# A minibinder against [Ribosomal protein bS18]-alanine N-acetyltransferase

The target is [Ribosomal protein bS18]-alanine N-acetyltransferase, with the sequence: MPATPHDVAALAALHGASFHRGWDEAEFADMLGRTDTLVHVMRRGRAVVGFVASRIAADESEILSIALQPSERGRGLSGALLRSHLGHLAGRGVKTVFLDVEEHNRPALALYARLGFRQVGRRERYYRDPAGAQTAALVLRRDLW

The starting binder is: ELTPEEKEADEFADELLDWYIRKVRQSQRQPGTATEEALESYREELRARFKEKFPNVDYEFFF

Computed backbone of the complex, before any changes:
């Protein structure tokens, strides 16, 4: 559920394994200390197997990052994590949730569409894939109010 | 790959999320009514409704 300072090393490891530019322990520690962020973890026993992080500004929020351990992917667990997170954002008074998603990430797009997100924008040449090619980010919005 | 029951449970989980958001929204219409205790109570009701309809499906796989 909520991430704690004890999770910082695991969060940095998972983020670094999942993304081209990983966030380090200092970045996660700073995030957990801020009142305008919400970080949730998914655990298996004591192990952190997934996380989601959002920044909240007034009644809007942005999902900054979401990832699962590779061994946990493809089993619908991203849906569980995101459902729990959206519920907690609603509890914080958030009315609108935004996120950016790579245009070719079909599993994520399907999940977000099912959870009520819809495309409201596009950012050209926003991401760089492992081969160096640039791809667009789709800007998605979900209303909680 | 999700079983047919798990796919049905996945759809129900989406419905329960919408119900929960409505409950939270309702409780925030009045000052002081959306305490953490109230939010926890709504989450426990959500869990109970899911487990009643899908007693053989792992709740944590969907929430």
């Amino acid at each position: 559920m909520p991430a704690t300072p004890h999770d910082v090393a695991a969060l940095a490891a998972l983020h670094g394994a999942s993304f081209h530019r990983g966030w380090d322990e200092a970045e996660f520690a700073d995030m957990l200390g801020r009142t305008d962020t919400l970080v949730h973890v998914m655990r298996r026993g004591r192990a952190v197997v997934g996380f989601v992080a959002s920044r909240i500004a007034a009644d809007e929020s942005e999902i900054l990052s979401i990832a699962l351990q590779p061994s946990e992917r493809g089993r619908g667990l991203s849906g569980a994590l995101l459902r729990s997170h959206l519920g907690h954002l609603a509890g914080r008074g958030v009315k609108t949730v935004f996120l950016d998603v790579e245009e070719h990430n079909r599993p994520a797009l399907a999940l977000y569409a099912r959870l009520g997100f819809r495309q409201v924008g596009r950012r050209e040449r926003y991401y760089r894939d492992p081969a160096g090619a640039q791809t667009a980010a789709l800007v998605l919005r979900r209303d909680l109010w | 790959e999700l079983t047919p029951e798990e796919k049905e449970a996945d759809e129900f989980a989406d419905e329960l999320l919408d119900w929960y958001i409505r409950k939270v929204r309702q409780s925030q219409r009045q000052p002081g009514t959306a305490t953490e205790e109230a939010l926890e109570s709504y989450r426990e009701e959500l869990r109970a409704r899911f487990k009643e309809k899908f007693p053989n499906v792992d709740y944590e796989f969907f929430f």

All structures and binding effects described here are computed, and none has been measured.

## Helix 1 opposite the target's R83 and R114

Round 1 combines D14→N and L17→M in the binder, and computed binding goes down. N14 keeps hydrogen bonds to the target's R83 and R114 but cannot form the aspartate's salt bridges. M17 still lies against R83 but loses the target's L86. Either loss could be responsible.

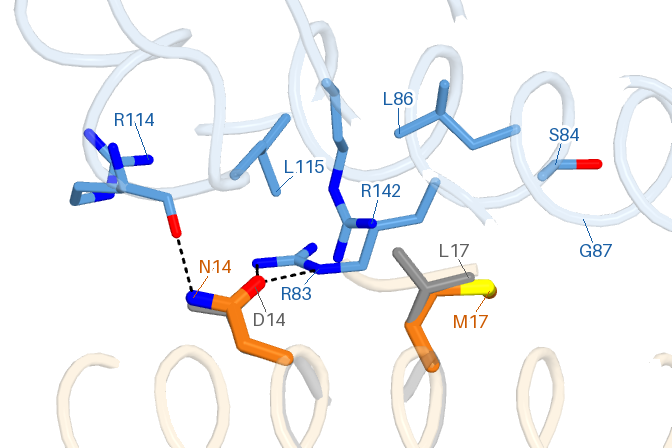
D14→N and L17→M near the target's R83, L86 and R114, with old side chains gray, new ones orange and target residues blue. The close-ups each come from a single predicted structure, whose polar contacts are dashed; the discussion ignores those that don't recur across predictions.

In round 2, D10→Q with D14→E is predicted to impair binding severely. Both aspartates pair with the target's R83 and R114, and the variant has no reliable pose. Removing one charge and extending the other probably disrupts a closely fitted arrangement.

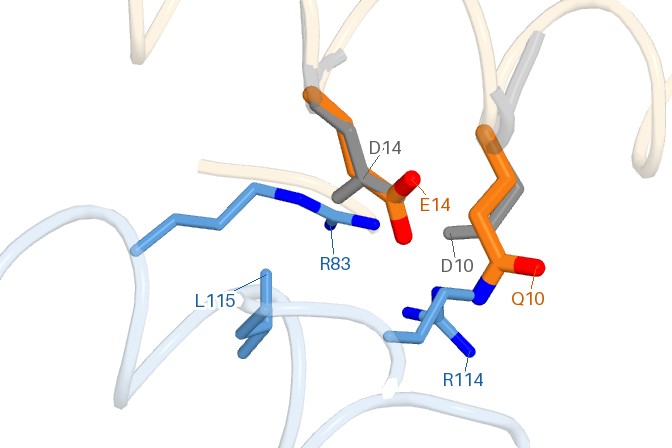
D10→Q and D14→E laid onto the parent pose, beside the target's R83 and R114.

## The loops and the binder's tail

Round 3 brings Q28→I and F61→Q, and the predicted effect is positive. Binder residue 28 trades a hydrogen bond to the target's G91 backbone for nonpolar contact with W145. Residue 61 makes the opposite trade, leaving the target's L77 to hydrogen-bond with the R75 backbone. Either could supply the gain, and both enter the parent sequence.

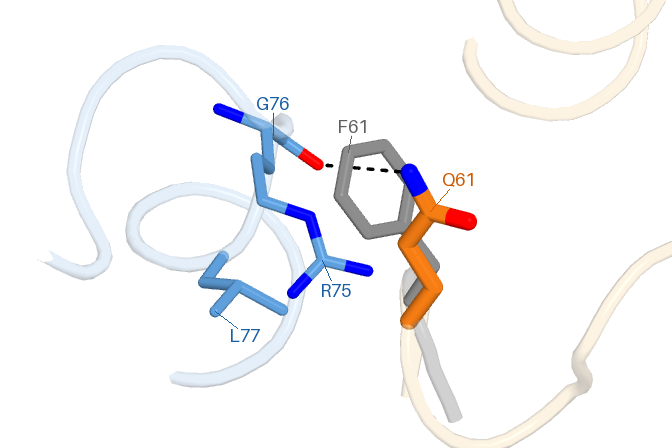
F61→Q beside the target's R75, G76 and L77.

With L17→W and F62→Q, round 4 ranks far lower, and its placement on the target is uncertain. In the parent sequence, L17 rests on the target's R83 and L86, while F62 makes a backbone hydrogen bond to R83. Tryptophan may be too bulky here, though the lost phenylalanine could also matter.

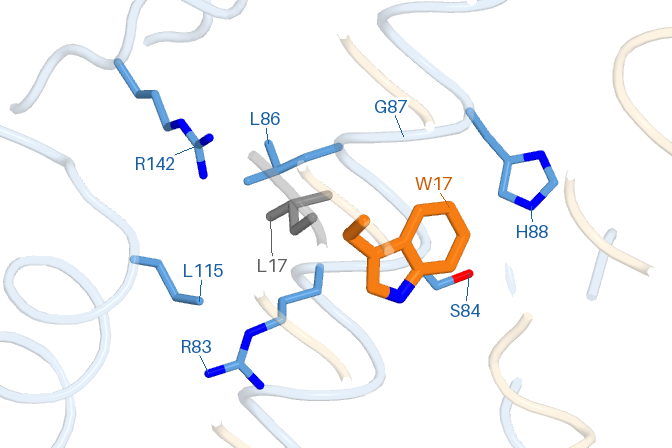
L17→W near the target's R83, L86 and G87.

Round 5 tries R25→Q and F62→S, and computed binding falls sharply. Q25 still touches the target's W145 but loses the hydrogen bond to its backbone. S62 contacts the target's A80 and hydrogen-bonds with R83 and S84, yet its neighbors suffer: Q61 releases R75 and F63 leaves R83. The tail appears to rearrange, and even a new salt bridge from binder D58 to target R44 does not compensate.

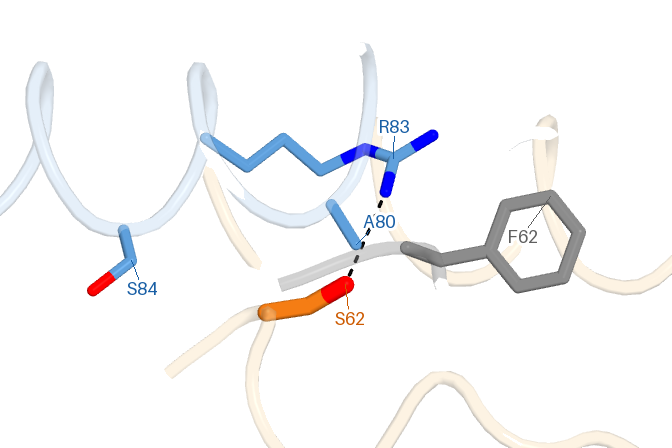
F62→S by the target's A80, R83 and S84, with the old binder laid onto the new pose.

For L2→F and L39→F in round 6, the predicted effect is strongly negative. Binder residue 2 shifts from the target's R75 to G76, residue 39 stays against G91, and Q61 loses its bond to R75. The larger rings may unsettle the fit, but these modest changes do not fully explain the drop.

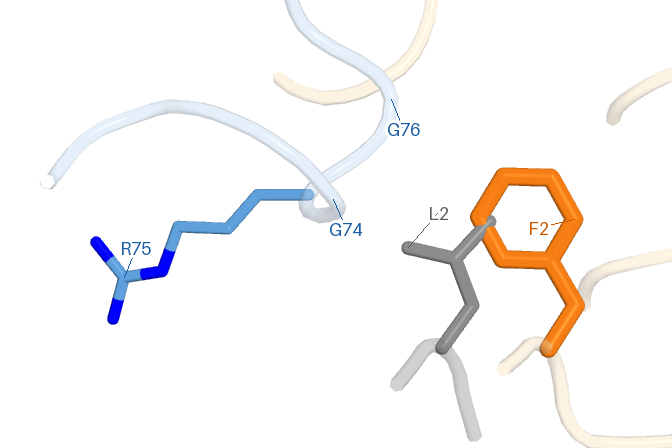
L2→F beside the target's G74, R75 and G76.

## Along the helical face

A13→R and R43→K, in round 7, rank much lower and yield no dependable pose. The binder's R43 only grazes the target's H88, whereas A13 sits directly against R83. A long, positive side chain facing that arginine is the likelier problem, through crowding or repulsion.

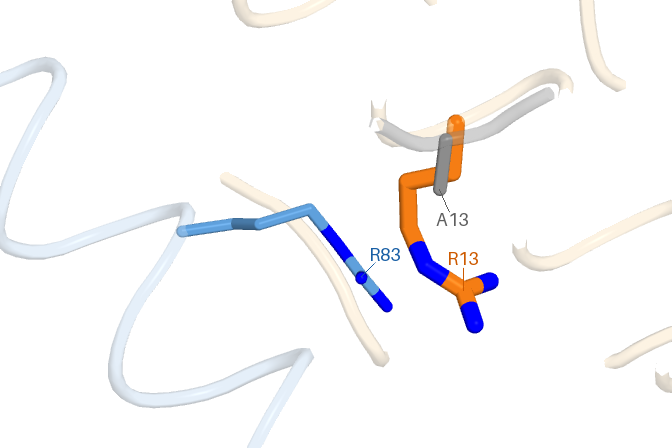
A13→R laid onto the parent pose, next to the target's R83.

Round 8 pairs D18→W with Q61→E and is predicted to impair binding greatly. W18 lies against the target's R142 in place of a salt bridge. E61 gains a salt bridge to R75 in place of the backbone hydrogen bond, while the binder's L2 and L39 lose their contacts with R75 and G91. Ion pairs are evidently not interchangeable in this model, although the mutations share the blame.

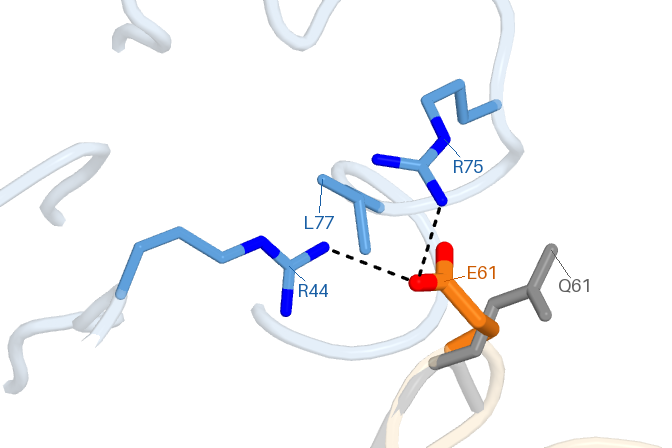
Q61→E among the target's R44, R75 and L77.

In round 9, L17→M and D18→E leave computed binding about the same. M17 touches the target's R83 and L115, E18 preserves the salt bridge to R142, and the binder's R29 reaches W145. The parent sequence stays as it is. Since methionine is tolerated here, D14→N becomes the stronger suspect in round 1.

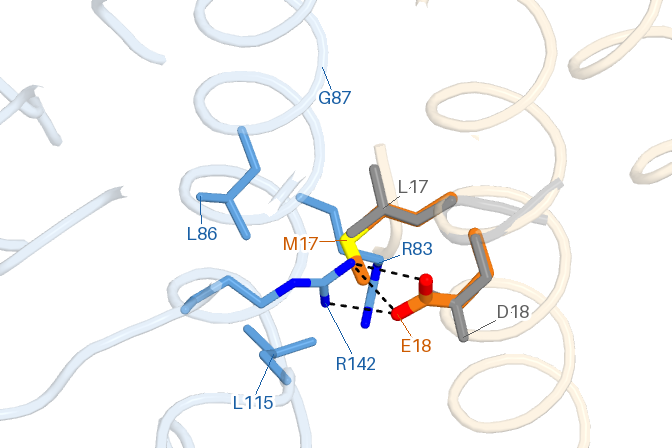
L17→M and D18→E facing the target's R83, L115 and R142.

The predicted effect of round 10, R25→F with Q61→V, is negative. F25 spreads across the target's A90, G93, K95 and W145 but gives up the hydrogen bond to the W145 backbone. V61 touches L77 instead of bonding to R75, and the binder's L2 also leaves R75. The added nonpolar contact seems insufficient to repay these losses.

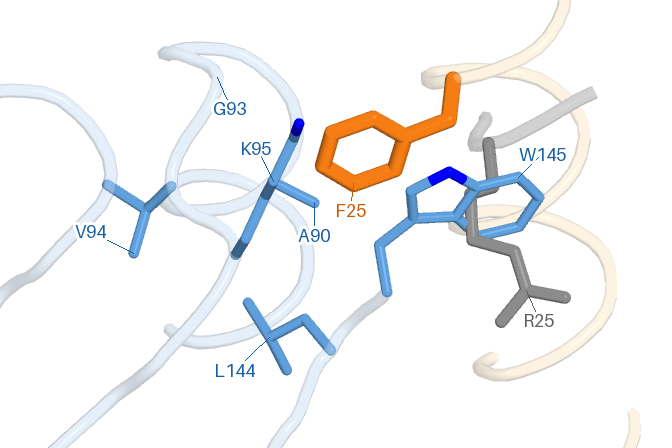
R25→F near the target's A90, G93, K95 and W145.

Round 11 introduces A13→G and L17→V, and computed binding drops steeply. No pose can be trusted for this variant. Both mutations shorten side chains that cover the target's R83, and both residues favor a helix less than those they replace, so packing and helix stability may suffer together.

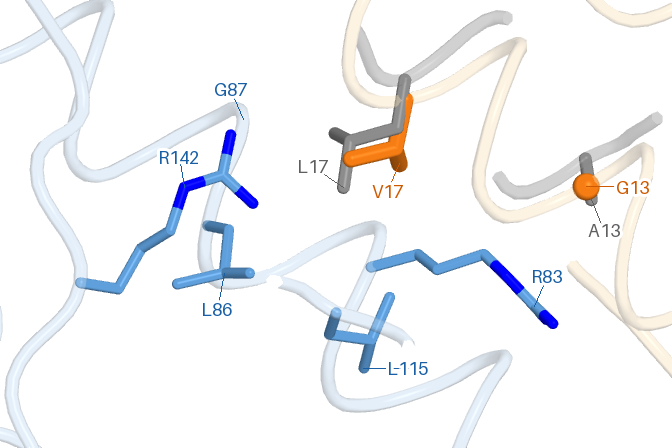
A13→G and L17→V opposite the target's R83 and L86.

D10→Y with I21→W ranks far lower in round 12, again without a well-defined complex. Tyrosine removes the charge that pairs with the target's R83 and R114. Tryptophan adds considerable bulk where I21 fits against the target's A90 and L144. Either could plausibly dislodge helix 1.

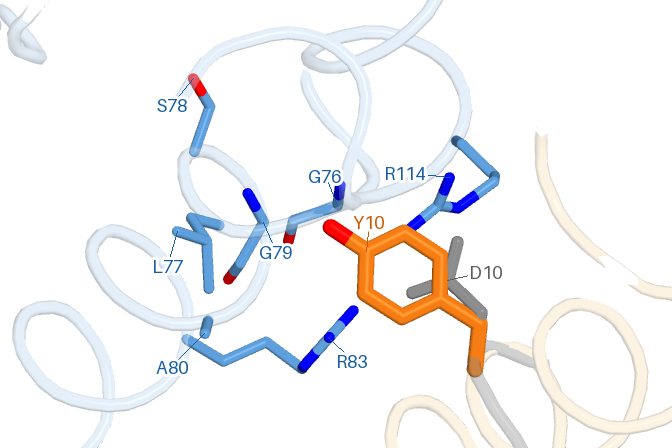
D10→Y laid onto the parent pose, near the target's G79, R83 and R114.

## The chain ends and helix 1

Round 13, L2→M and Q61→L, is predicted to impair binding. M2 has no lasting contact with the target, and L61 touches the target's R75 but its side chain cannot hydrogen-bond. The binder's D14 also loses its salt bridge to R114, and L39 leaves G91, suggesting that the disturbance spreads along the interface.

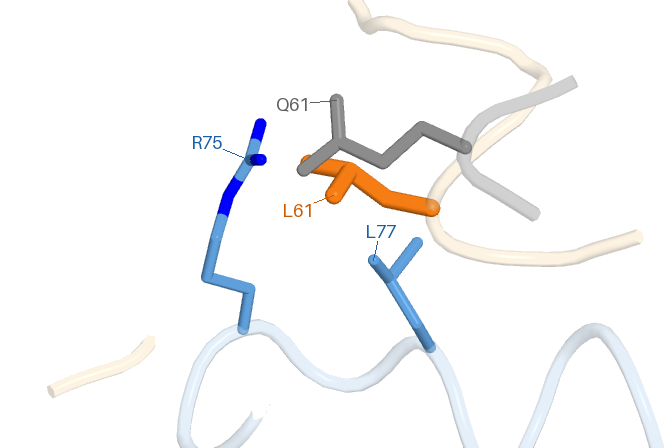
Q61→L beside the target's R75 and L77.

After D14→M and F63→K in round 14, computed binding is far weaker and the pose is unresolved. Methionine cannot form the salt bridges to the target's R83 and R114, and lysine puts a positive charge where F63 rests on R83. Both changes look poorly suited to an arginine-rich surface.

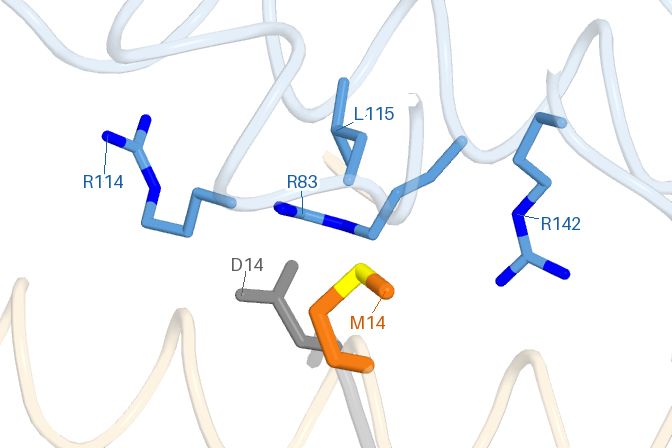
D14→M near the target's R83 and R114.

Round 15 makes E1→M and Y59→F, and the predicted effect is strongly positive. Their own contacts do not explain it: residue 1 only brushes the target's G74, and residue 59 has no stable target contact, before or after. Elsewhere, the binder's I28 and A34 settle against the target's G91, and L39 moves from G91 to H88. A subtle change in the binder's fold or seating is possible. Both mutations join the parent sequence.

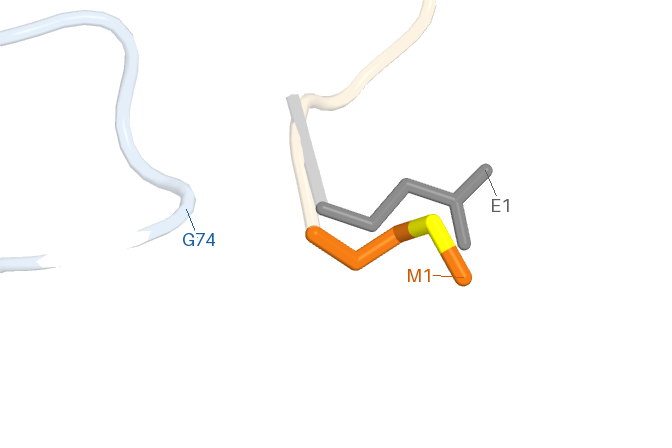
E1→M next to the target's G74.

In round 16, I21→F and G32→R rank far lower, with no convincing pose. I21 lies against the target's L144, where a ring may not fit. G32 makes no lasting target contact, but replacing glycine could strain its loop in the binder.

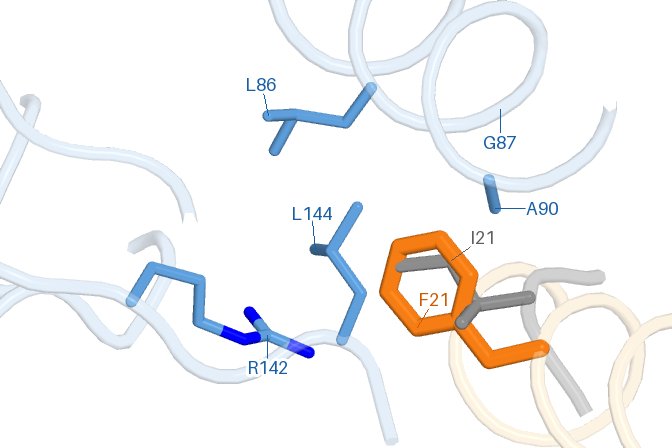
I21→F among the target's L86, A90 and L144.

## What this target wants from a binder

The best design comes from round 15 and ranks far above the start, with a confidently predicted interface. It carries E1→M, Q28→I, Y59→F and F61→Q.

Its sequence is: MLTPEEKEADEFADELLDWYIRKVRQSIRQPGTATEEALESYREELRARFKEKFPNVDFEQFF

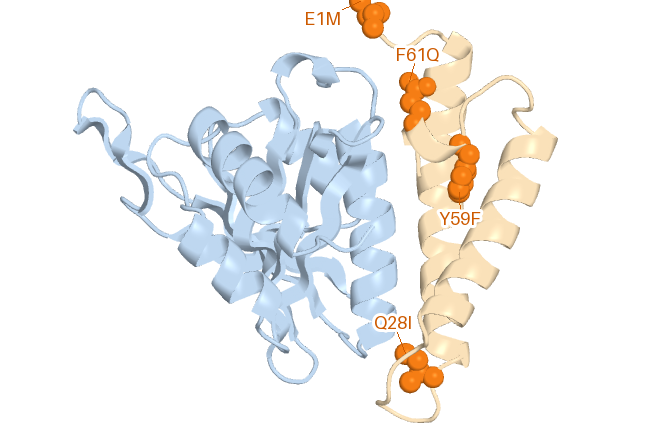
The final complex, with the target pale blue, the binder pale orange and side chains that differ from the start as orange spheres.

The predictions favor an acidic face on helix 1: aspartates at binder positions 10 and 14 for the target's R83 and R114, and aspartate or glutamate at 18 for R142. Between them, they favor a small alanine at 13 and leucine, or possibly methionine, at 17, both against R83. Further along, the binder's Y20, I21, V24 and R25 meet the target's G87, L144, A90 and W145, while I28 and A34 cover G91.

At the chain ends, the favored arrangement has the binder's L2 against the target's R75, Q61 hydrogen-bonded to the R75 backbone, and F62 and F63 holding the tail beside R83. M1 and F59 are worth keeping together, although their role is unclear.

The predictions argue against removing the acidic charges, placing positive side chains opposite the target's R83, putting aromatic rings at binder positions 17 or 21, and shrinking 13 and 17 together. Because every mutation is tested in a pair, these preferences for individual positions remain inferences.